The binder covers a mixed surface on an EthD domain-containing protein: a patch of aromatic and aliphatic side chains contributed by helices and strands, bordered by loops that carry lysine, arginine and aspartate. The binder itself is a helical minibinder of 86 residues. Every structure, contact and binding effect described here is a computational prediction, not a measurement.

Target sequence: MTKTLYIRFQGTTPSPKGYFPGIFVLANGLARRGILTDEQYRFWRAGNDWYDAHYTNPSHIDPTIYDRGIHPGAVAWFKAHAVHLIERVDGYMELLAAHDVACERIESTNPGKIIYEDDEQVVVVPWEKESPEAARP

Starting binder sequence: SEEEKELQAEMKQLDKDIAKVIRTIKRLLFSGKSEDVQEEIKQLKEIAEEVKEVENQEELQEVKEKFYPVLDEAAAFGGYHPSDFL

Predicted structure:
Amino acid sequence: MTKTLYIRFQGTTPSPKGYFPGIFVLANGLARRGILTDEQYRFWRAGNDWYDAHYTNPSHIDPTIYDRGIHPGAVAWFKAHAVHLIERVDGYMELLAAHDVACERIESTNPGKIIYEDDEQVVVVPWEKESPEAARP
Amino acid sequence: SEEEKELQAEMKQLDKDIAKVIRTIKRLLFSGKSEDVQEEIKQLKEIAEEVKEVENQEELQEVKEKFYPVLDEAAAFGGYHPSDFL
């Protein structure tokens, strides 16, 4: 039986409350702070517009999906076969690297309890703690 | 002056951004009544009041530096989609 591989791109520094921010949140943070060059800003704006049009937002389907009381620690992972979503992340990784923001690709076949699923992604409540070896080969 | 016009525009934009973050938090987390969420909303409302007292670019930057960590914390959990937070 072939297990689904899940992929998430996230910062390597947890927030004070222990959450690892996703790549889009990190990129939006750079744009918000006004430190992107004109070329970087155009990439970021166009990229976000593309994801707006092509990447399903689970919160629009299940408004409770990220409720901290109902689903503490809920996070989204791409399915590995969603190549069209994953390949466009490369530009975001380059954007973050240009500003010394550490971001890593992590992979898992069992990232947590699935509370939402579509063809391209899952939202999970993580098991207590993911193995560091799985996140850092 | 042109500098004062820029300041007022940035204050207005920051006020709008804070309000949008509060609405986003309420939309994403409203069905659960977490004390953690209510504390974040309270912090954001206090920061929004500080925006009203900004008189120069240095003070504006100080308020932004209070806002960004709270937004970063809320966004670190509350979604992965680029449209969920600013």

At the start, the binder's Asp36 and Glu40, in helix 2, form salt bridges with target Lys17 and Arg68. Helix 3 lies across target Pro21, Val25 and Arg32, and the tail sets Tyr80 and Pro82 against target Phe24. Each mutant is compared with the baseline, the best design so far, which is initially this starting sequence.

The first mutant, A76Q, is predicted to bind more loosely than the baseline. Binder Ala76, in helix 3, rests against target Pro21. Glutamine keeps that contact and reaches target Ser15, but binder Glu73 loses its hydrogen bond to the same serine. The longer side chain may intrude on its neighbor's interaction.

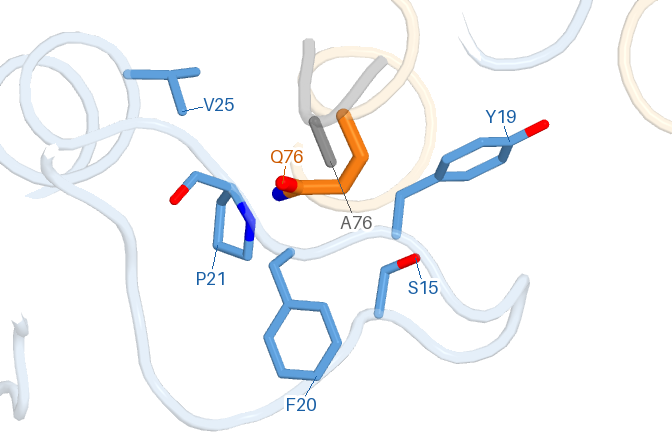
A76Q with target Ser15, Tyr19, Pro21 and Val25, showing the old side chain in gray, the new one in orange and target residues in blue. Dashes in these pictures mark polar contacts in a single prediction; the text counts only contacts that most of the models share.

Set against the baseline, the A76E mutant is computed to bind far more weakly. Glutamate gives up the packing against target Pro21 and only grazes target Lys17, while binder Asp36 and Glu40 lose contacts with that lysine. A charged group seems poorly suited to this small nonpolar contact, even with an opposite charge nearby.

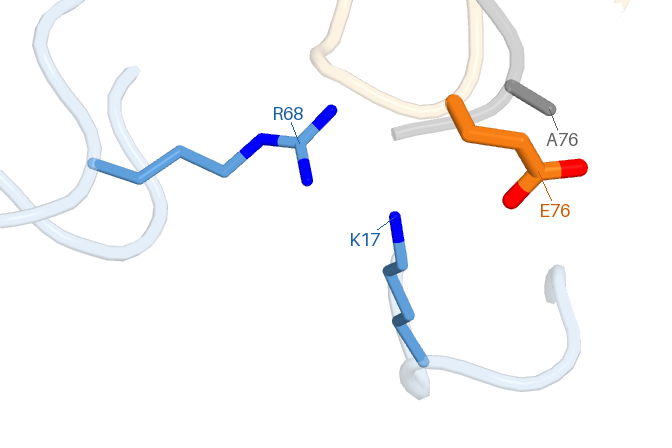
A76E with target Lys17 and Arg68, the old binder superimposed on the new pose.

With G78W, the modelled binder appears to hold the target less tightly. Binder Gly78, in the loop after helix 3, lightly touches target Tyr66. Tryptophan merely brushes target Tyr66 and Arg68, and binder Val37 loses its packing against that arginine. A large ring offers little unless it finds a surface to lie on.

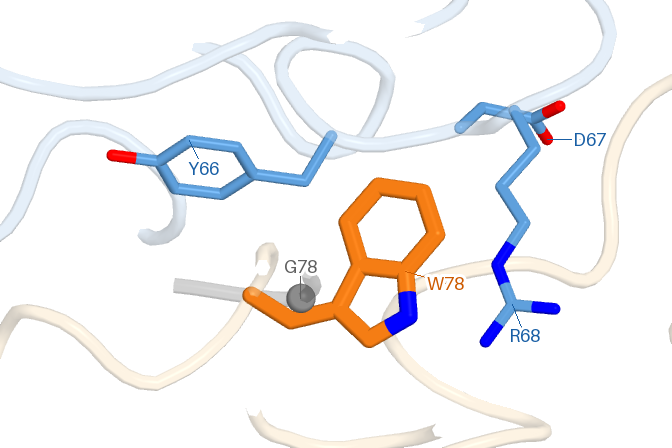
G78W with target Tyr66, Asp67 and Arg68.

If L71Q is made, predicted binding is poorer. Both leucine and glutamine at this helix 3 position lie against target Arg32, but the binder shifts, and its Ser31, Asp36 and Val37 lose contacts with target Asp67 or Arg68. Leucine's nonpolar bulk may help seat the helix so that distant contacts line up.

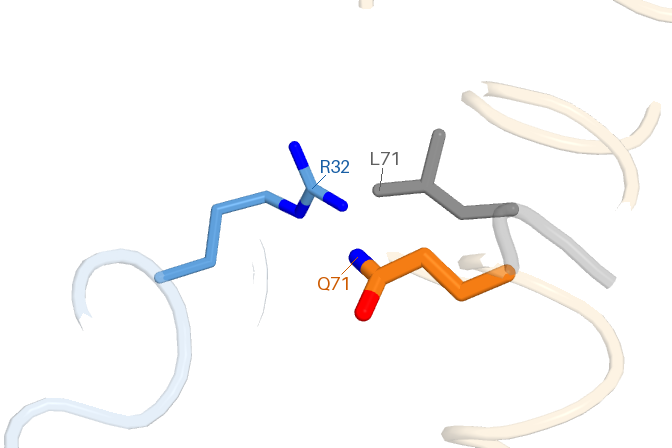
L71Q with target Arg32.

A76M yields a binder predicted to grip the target less firmly. Methionine still meets target Pro21, but binder Asp36 loses its salt bridge to target Lys17, and binder Val37 and Glu40 lose contacts with target Arg68. Since polar, charged and nonpolar replacements all fall behind alanine, size is the likely common problem.

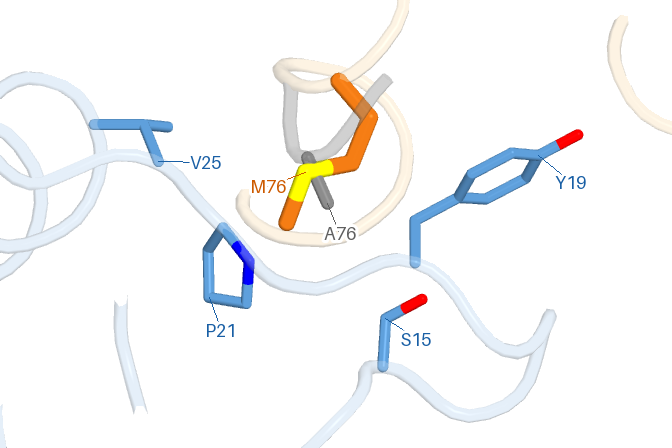
A76M with target Ser15, Tyr19, Pro21 and Val25.

With G78P, the binder is expected to bind much less tightly. Proline packs against target Tyr66, Ala74 and Val75, where glycine makes hardly any contact, yet binder Ala75 leaves target Val25. Together with the tryptophan result, this suggests that the loop needs a backbone conformation that glycine adopts easily and proline's ring strongly resists.

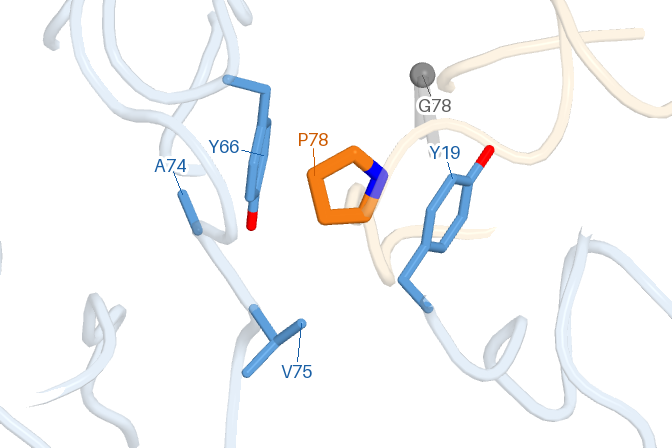
G78P with target Tyr19, Tyr66, Ala74 and Val75, the old binder superimposed on the new pose.

For F77D, the prediction is looser binding than the baseline. Binder Phe77, at the end of helix 3, lies against target Tyr19, Arg68 and Gly73. Aspartate keeps the tyrosine and arginine contacts and forms a salt bridge with the arginine, but binder Asp36 loses its own bridge to it. The new charge may simply displace an existing partner while paying a price for shedding water.

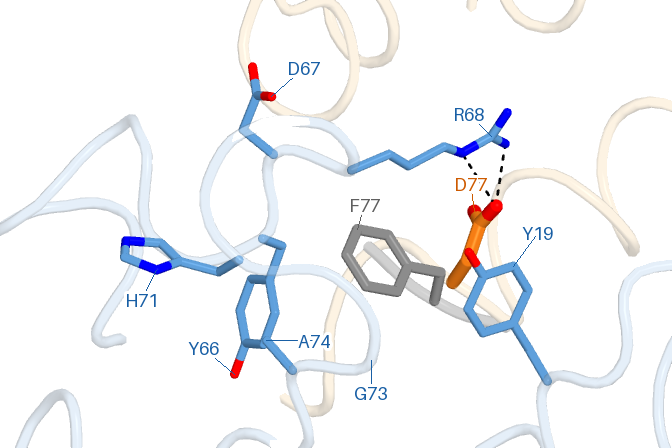
F77D with target Tyr19, Tyr66, Arg68 and Gly73 among the surrounding residues.

Compared with the baseline, the A74Y mutant has far weaker computed binding. Binder Ala74, in helix 3, scarcely reaches target Arg68, and tyrosine finds no stable contact with the target. The binder shifts, and its Asp36 lets go of target Lys17 and Arg68, while its Glu73 pairs with the arginine instead. The ring probably does not fit the original arrangement.

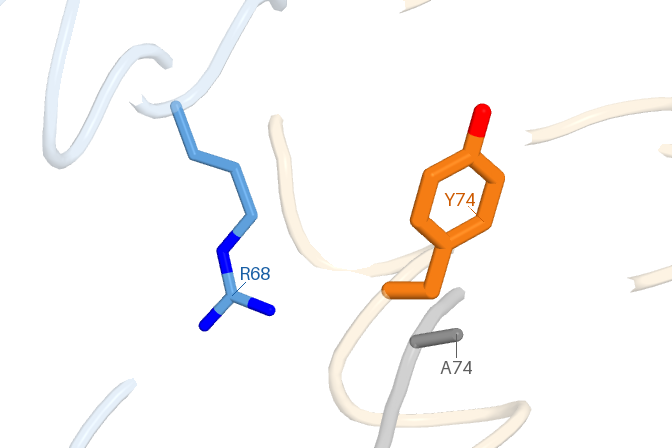
A74Y with target Arg68.

With L29N, the modelled binder appears to hold the target more tightly. Binder Leu29, in the loop after helix 1, only skims target Tyr66, Asp67 and Arg68. Asparagine packs against Asp67 and hydrogen bonds to the backbone of Arg68. Nearby, the backbone of binder Phe30 gains a hydrogen bond to target Asp67, and binder Ser31 and Ser34 settle against target Ile70 and Arg68, respectively. A short amide seems to suit this exposed loop well enough to offset losses such as the salt bridge from binder Asp36 to target Arg68. The L29N mutant becomes the baseline.

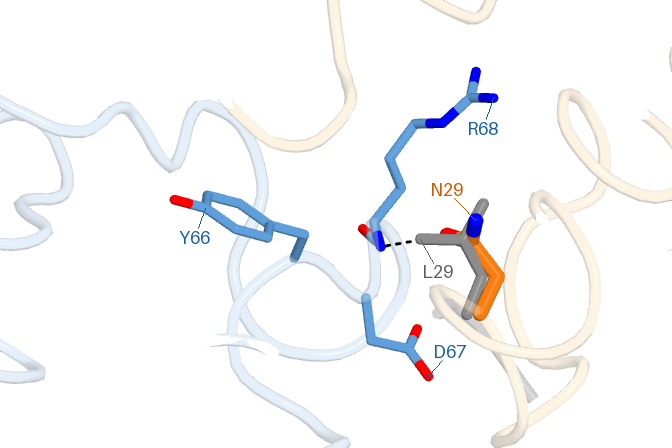
L29N with target Tyr66, Asp67 and Arg68.

If L71D is added, predicted binding is far poorer. Binder Leu71 now makes only slight contact with target Arg32, yet with aspartate the binder has no reliable placement on the target, so its contacts cannot be read. As with glutamine, the loss of nonpolar bulk may unsettle helix 3, and the nearby target arginines evidently do not compensate.

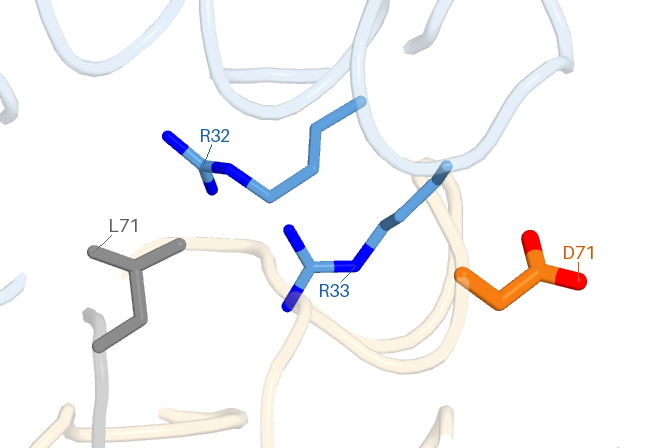
L71D with target Arg32 and Arg33, the mutant superimposed on the earlier design's pose.

E73A yields a binder computed to grip less firmly than the baseline. Binder Glu73, in helix 3, hydrogen bonds to target Ser15 and lies along target Lys17. Alanine only brushes target Ser15 and Pro16. This loop of the target appears to reward both reach and a hydrogen bond acceptor, and a methyl group offers neither.

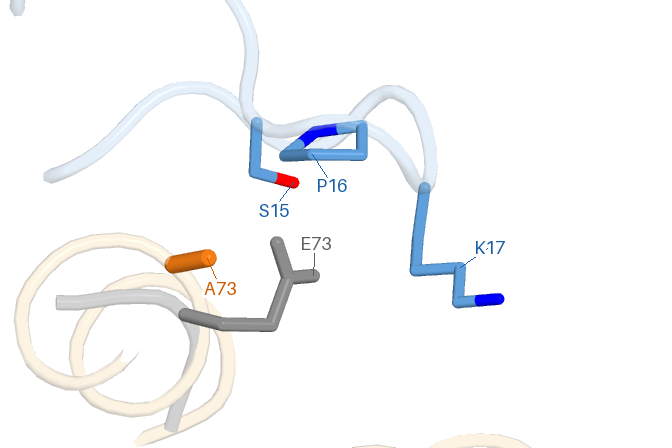
E73A with target Ser15, Pro16 and Lys17.

With F85L, the binder is expected to bind less tightly. In the tail, binder Phe85 hydrogen bonds through its backbone to target Asn28. Leucine packs against target Val25, but that bond disappears. Both residues have the same backbone groups, so the ring may matter by positioning the tail.

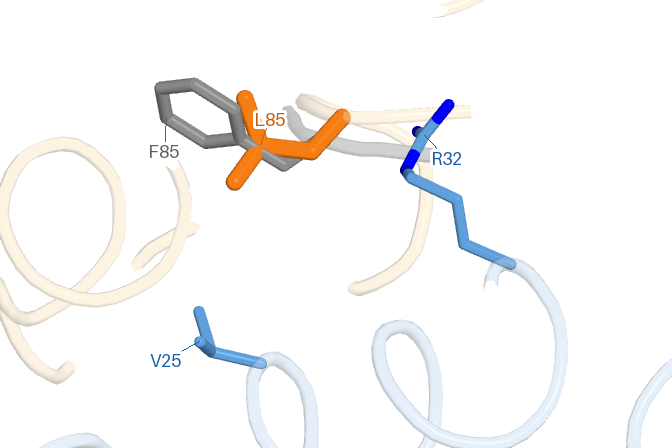
F85L with target Val25 and Arg32.

P82I is predicted to be about indistinguishable from the baseline. Binder Pro82 nestles among target Phe24, Asn48, Tyr51 and Tyr55, with a backbone hydrogen bond to target Asn28. Isoleucine retains only the Phe24 contact, while binder His81 gains a hydrogen bond to the backbone of target Thr56. The contacts do not fully explain this tolerance, and proline stays in the baseline.

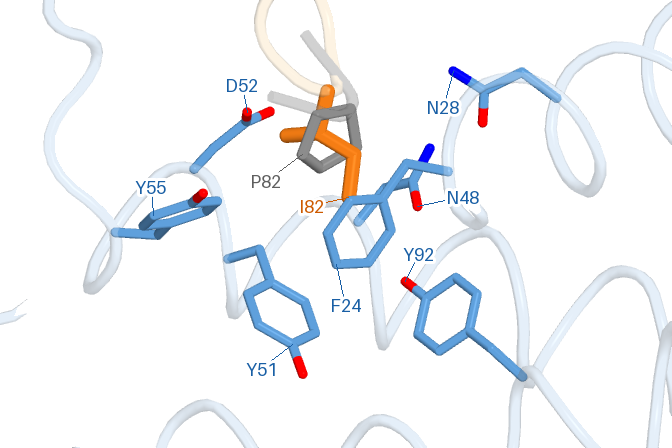
P82I with target Phe24, Asn28, Asn48, Tyr51 and Tyr55.

Relative to the baseline, the E40A mutant is computed to bind more weakly. Binder Glu40 forms salt bridges from helix 2 to target Lys17 and Arg68, whereas alanine makes no lasting contact. Removing an acid that faces these basic side chains is the likely cost.

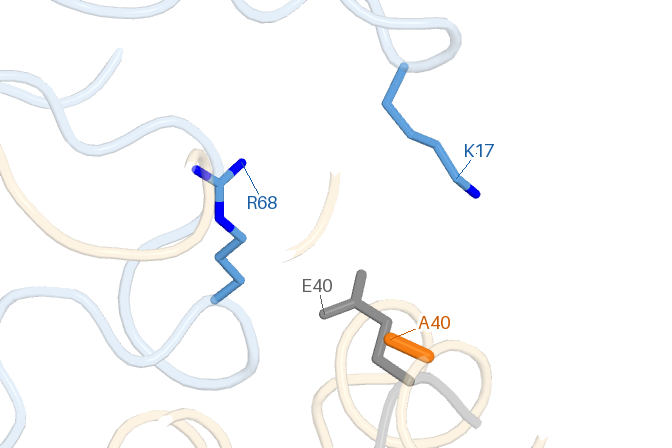
E40A with target Lys17 and Arg68.

With L28V, the modelled binder appears to hold the target less tightly. Binder Leu28, at the end of helix 1, packs against target Tyr66 and shares a backbone hydrogen bond with target Asp67. Valine keeps the packing but loses the bond. Its branching close to the main chain may disfavor the required geometry.

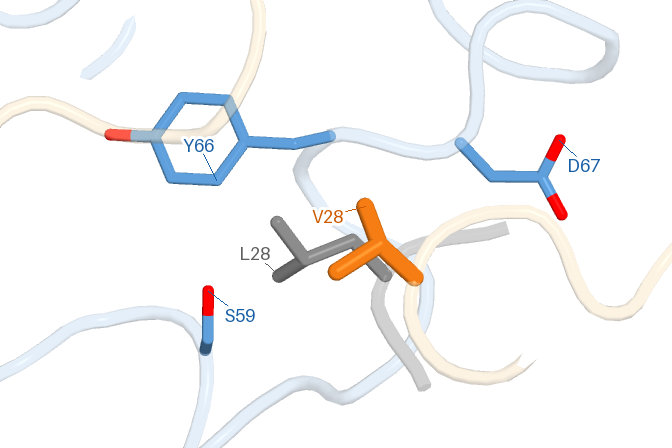
L28V with target Ser59, Tyr66 and Asp67.

If A74V is made, binding is predicted to be poorer. Like tyrosine, valine loses alanine's faint contact with target Arg68 and finds no steady substitute, which suggests that even modest bulk is unwelcome. Binder Arg27 also loses its hydrogen bond to target Ser59, and binder Leu28 and Asn29 lose contacts with target Asp67. The same losses accompany E73A, F85L and E40A, however, so they may mark fragile contacts more than a specific effect of valine.

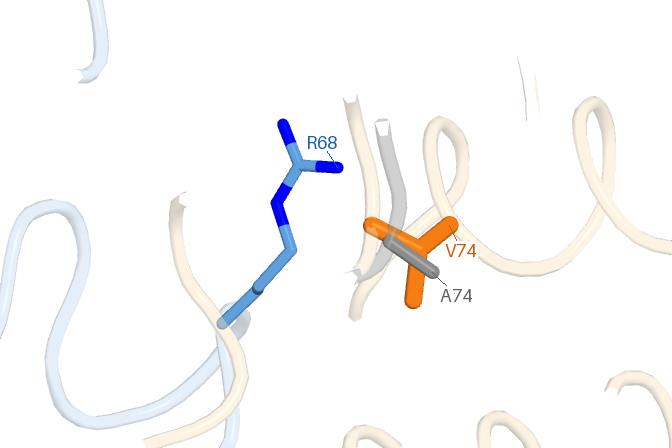
A74V with target Arg68.

H81G yields a binder expected to grip the target less firmly. Binder His81, in the tail, lies against target Asp52, Tyr55 and Asn57 and hydrogen bonds to the backbone of Tyr55. Glycine leaves only glancing contact with target Phe24 and Tyr55. The replacement removes both packing and a polar anchor, and may also make the tail more mobile.

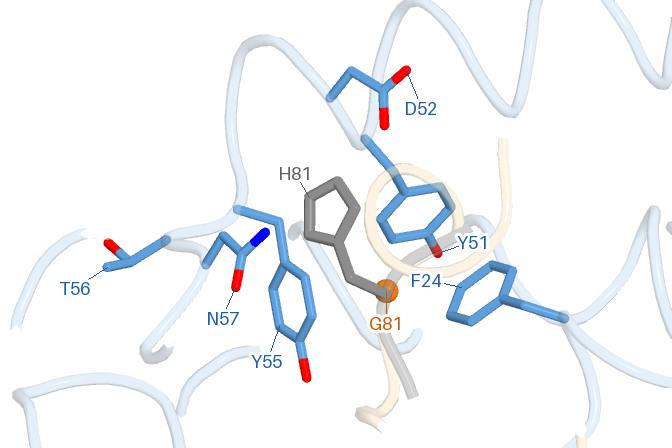
H81G with target Phe24, Asp52, Tyr55 and Asn57.

With F30P, the binder is expected to bind more tightly. Binder Phe30, in the loop after helix 1, engages the target only through a backbone hydrogen bond to Asp67. Proline gives up that bond and packs against target Pro63, Thr64 and Asp67. Elsewhere, binder Leu86 gains contact with target Trp44, while binder Tyr68 leaves target Arg32. The compact ring probably fits the target's loop while stiffening the binder's own. The baseline is now L29N+F30P.

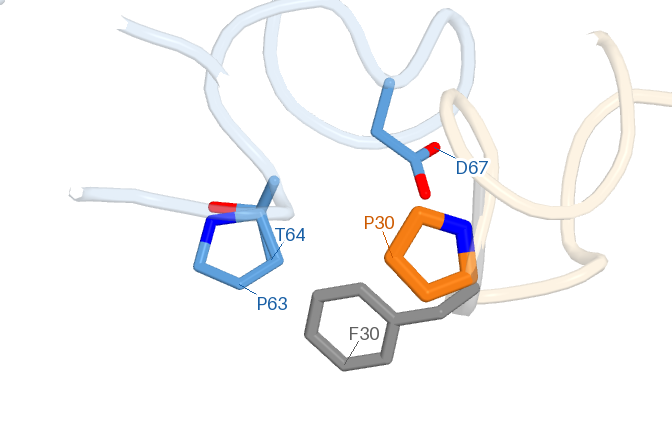
F30P with target Pro63, Thr64 and Asp67.

For F77Q, the prediction is tighter binding than the baseline. Binder Phe77 here contacts target Lys17, Tyr19 and Arg68, and glutamine keeps the packing against Tyr19 and Arg68. Binder Arg27 regains its hydrogen bond to target Ser59, and a backbone bond to target Asn28 passes from binder Phe85 to Asp84. The local contacts do not by themselves explain the gain. A neutral amide may suit this partly polar site better than a phenyl ring or the shorter, charged aspartate, although aspartate is tested on a different baseline. F77Q is carried forward.

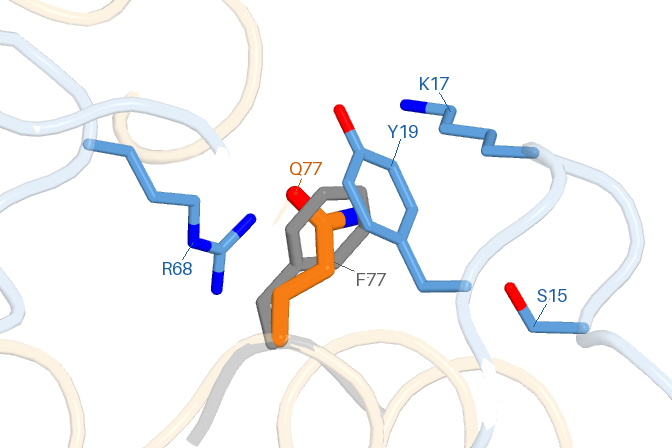
F77Q with target Ser15, Lys17, Tyr19 and Arg68.

The best design of the series is L29N+F30P+F77Q. It is predicted to bind far better than the starting binder, and its interface is modelled with confidence.

Final binder sequence: SEEEKELQAEMKQLDKDIAKVIRTIKRLNPSGKSEDVQEEIKQLKEIAEEVKEVENQEELQEVKEKFYPVLDEAAAQGGYHPSDFL

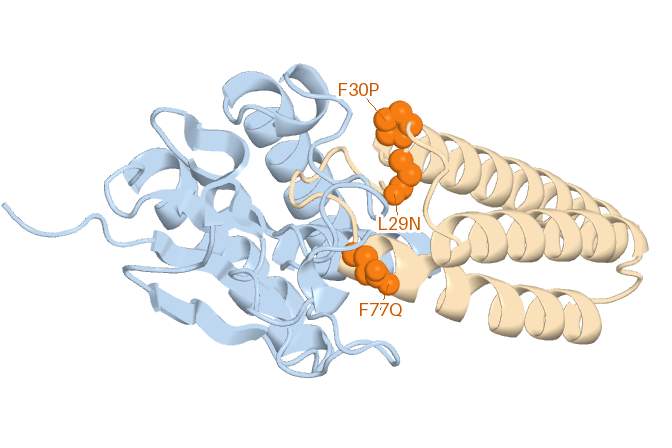
The whole final complex, with the target in pale blue, the binder in pale orange and the side chains of L29N+F30P+F77Q as orange spheres.

Against this target, the predictions favor a binder that closely follows the target loop from Pro63 to Ile70. Binder Leu28 supplies packing and a backbone hydrogen bond, Asn29 a short amide that bonds to the target's main chain, and Pro30 a compact ring. They also favor glutamate at binder position 40, facing target Lys17 and Arg68, and at position 73, reaching target Ser15. Acid is not welcome everywhere near these basic residues: it fares poorly at binder positions 76 and 77, and neutral glutamine is preferred at 77.

Along the binder's helix 3 and the turn beyond it, the predictions favor nonpolar leucine at 71, small alanines at 74 and 76, and glycine at 78. In the tail they favor histidine at 81 and phenylalanine at 85, while 82 accepts either proline or isoleucine. Binder Tyr80 packs extensively into the target's aromatic patch, though no mutant tests it. The replacements to avoid are those that enlarge the small positions, stiffen the glycine turn, make position 71 polar, or strip away side chains that form salt bridges and hydrogen bonds with the target.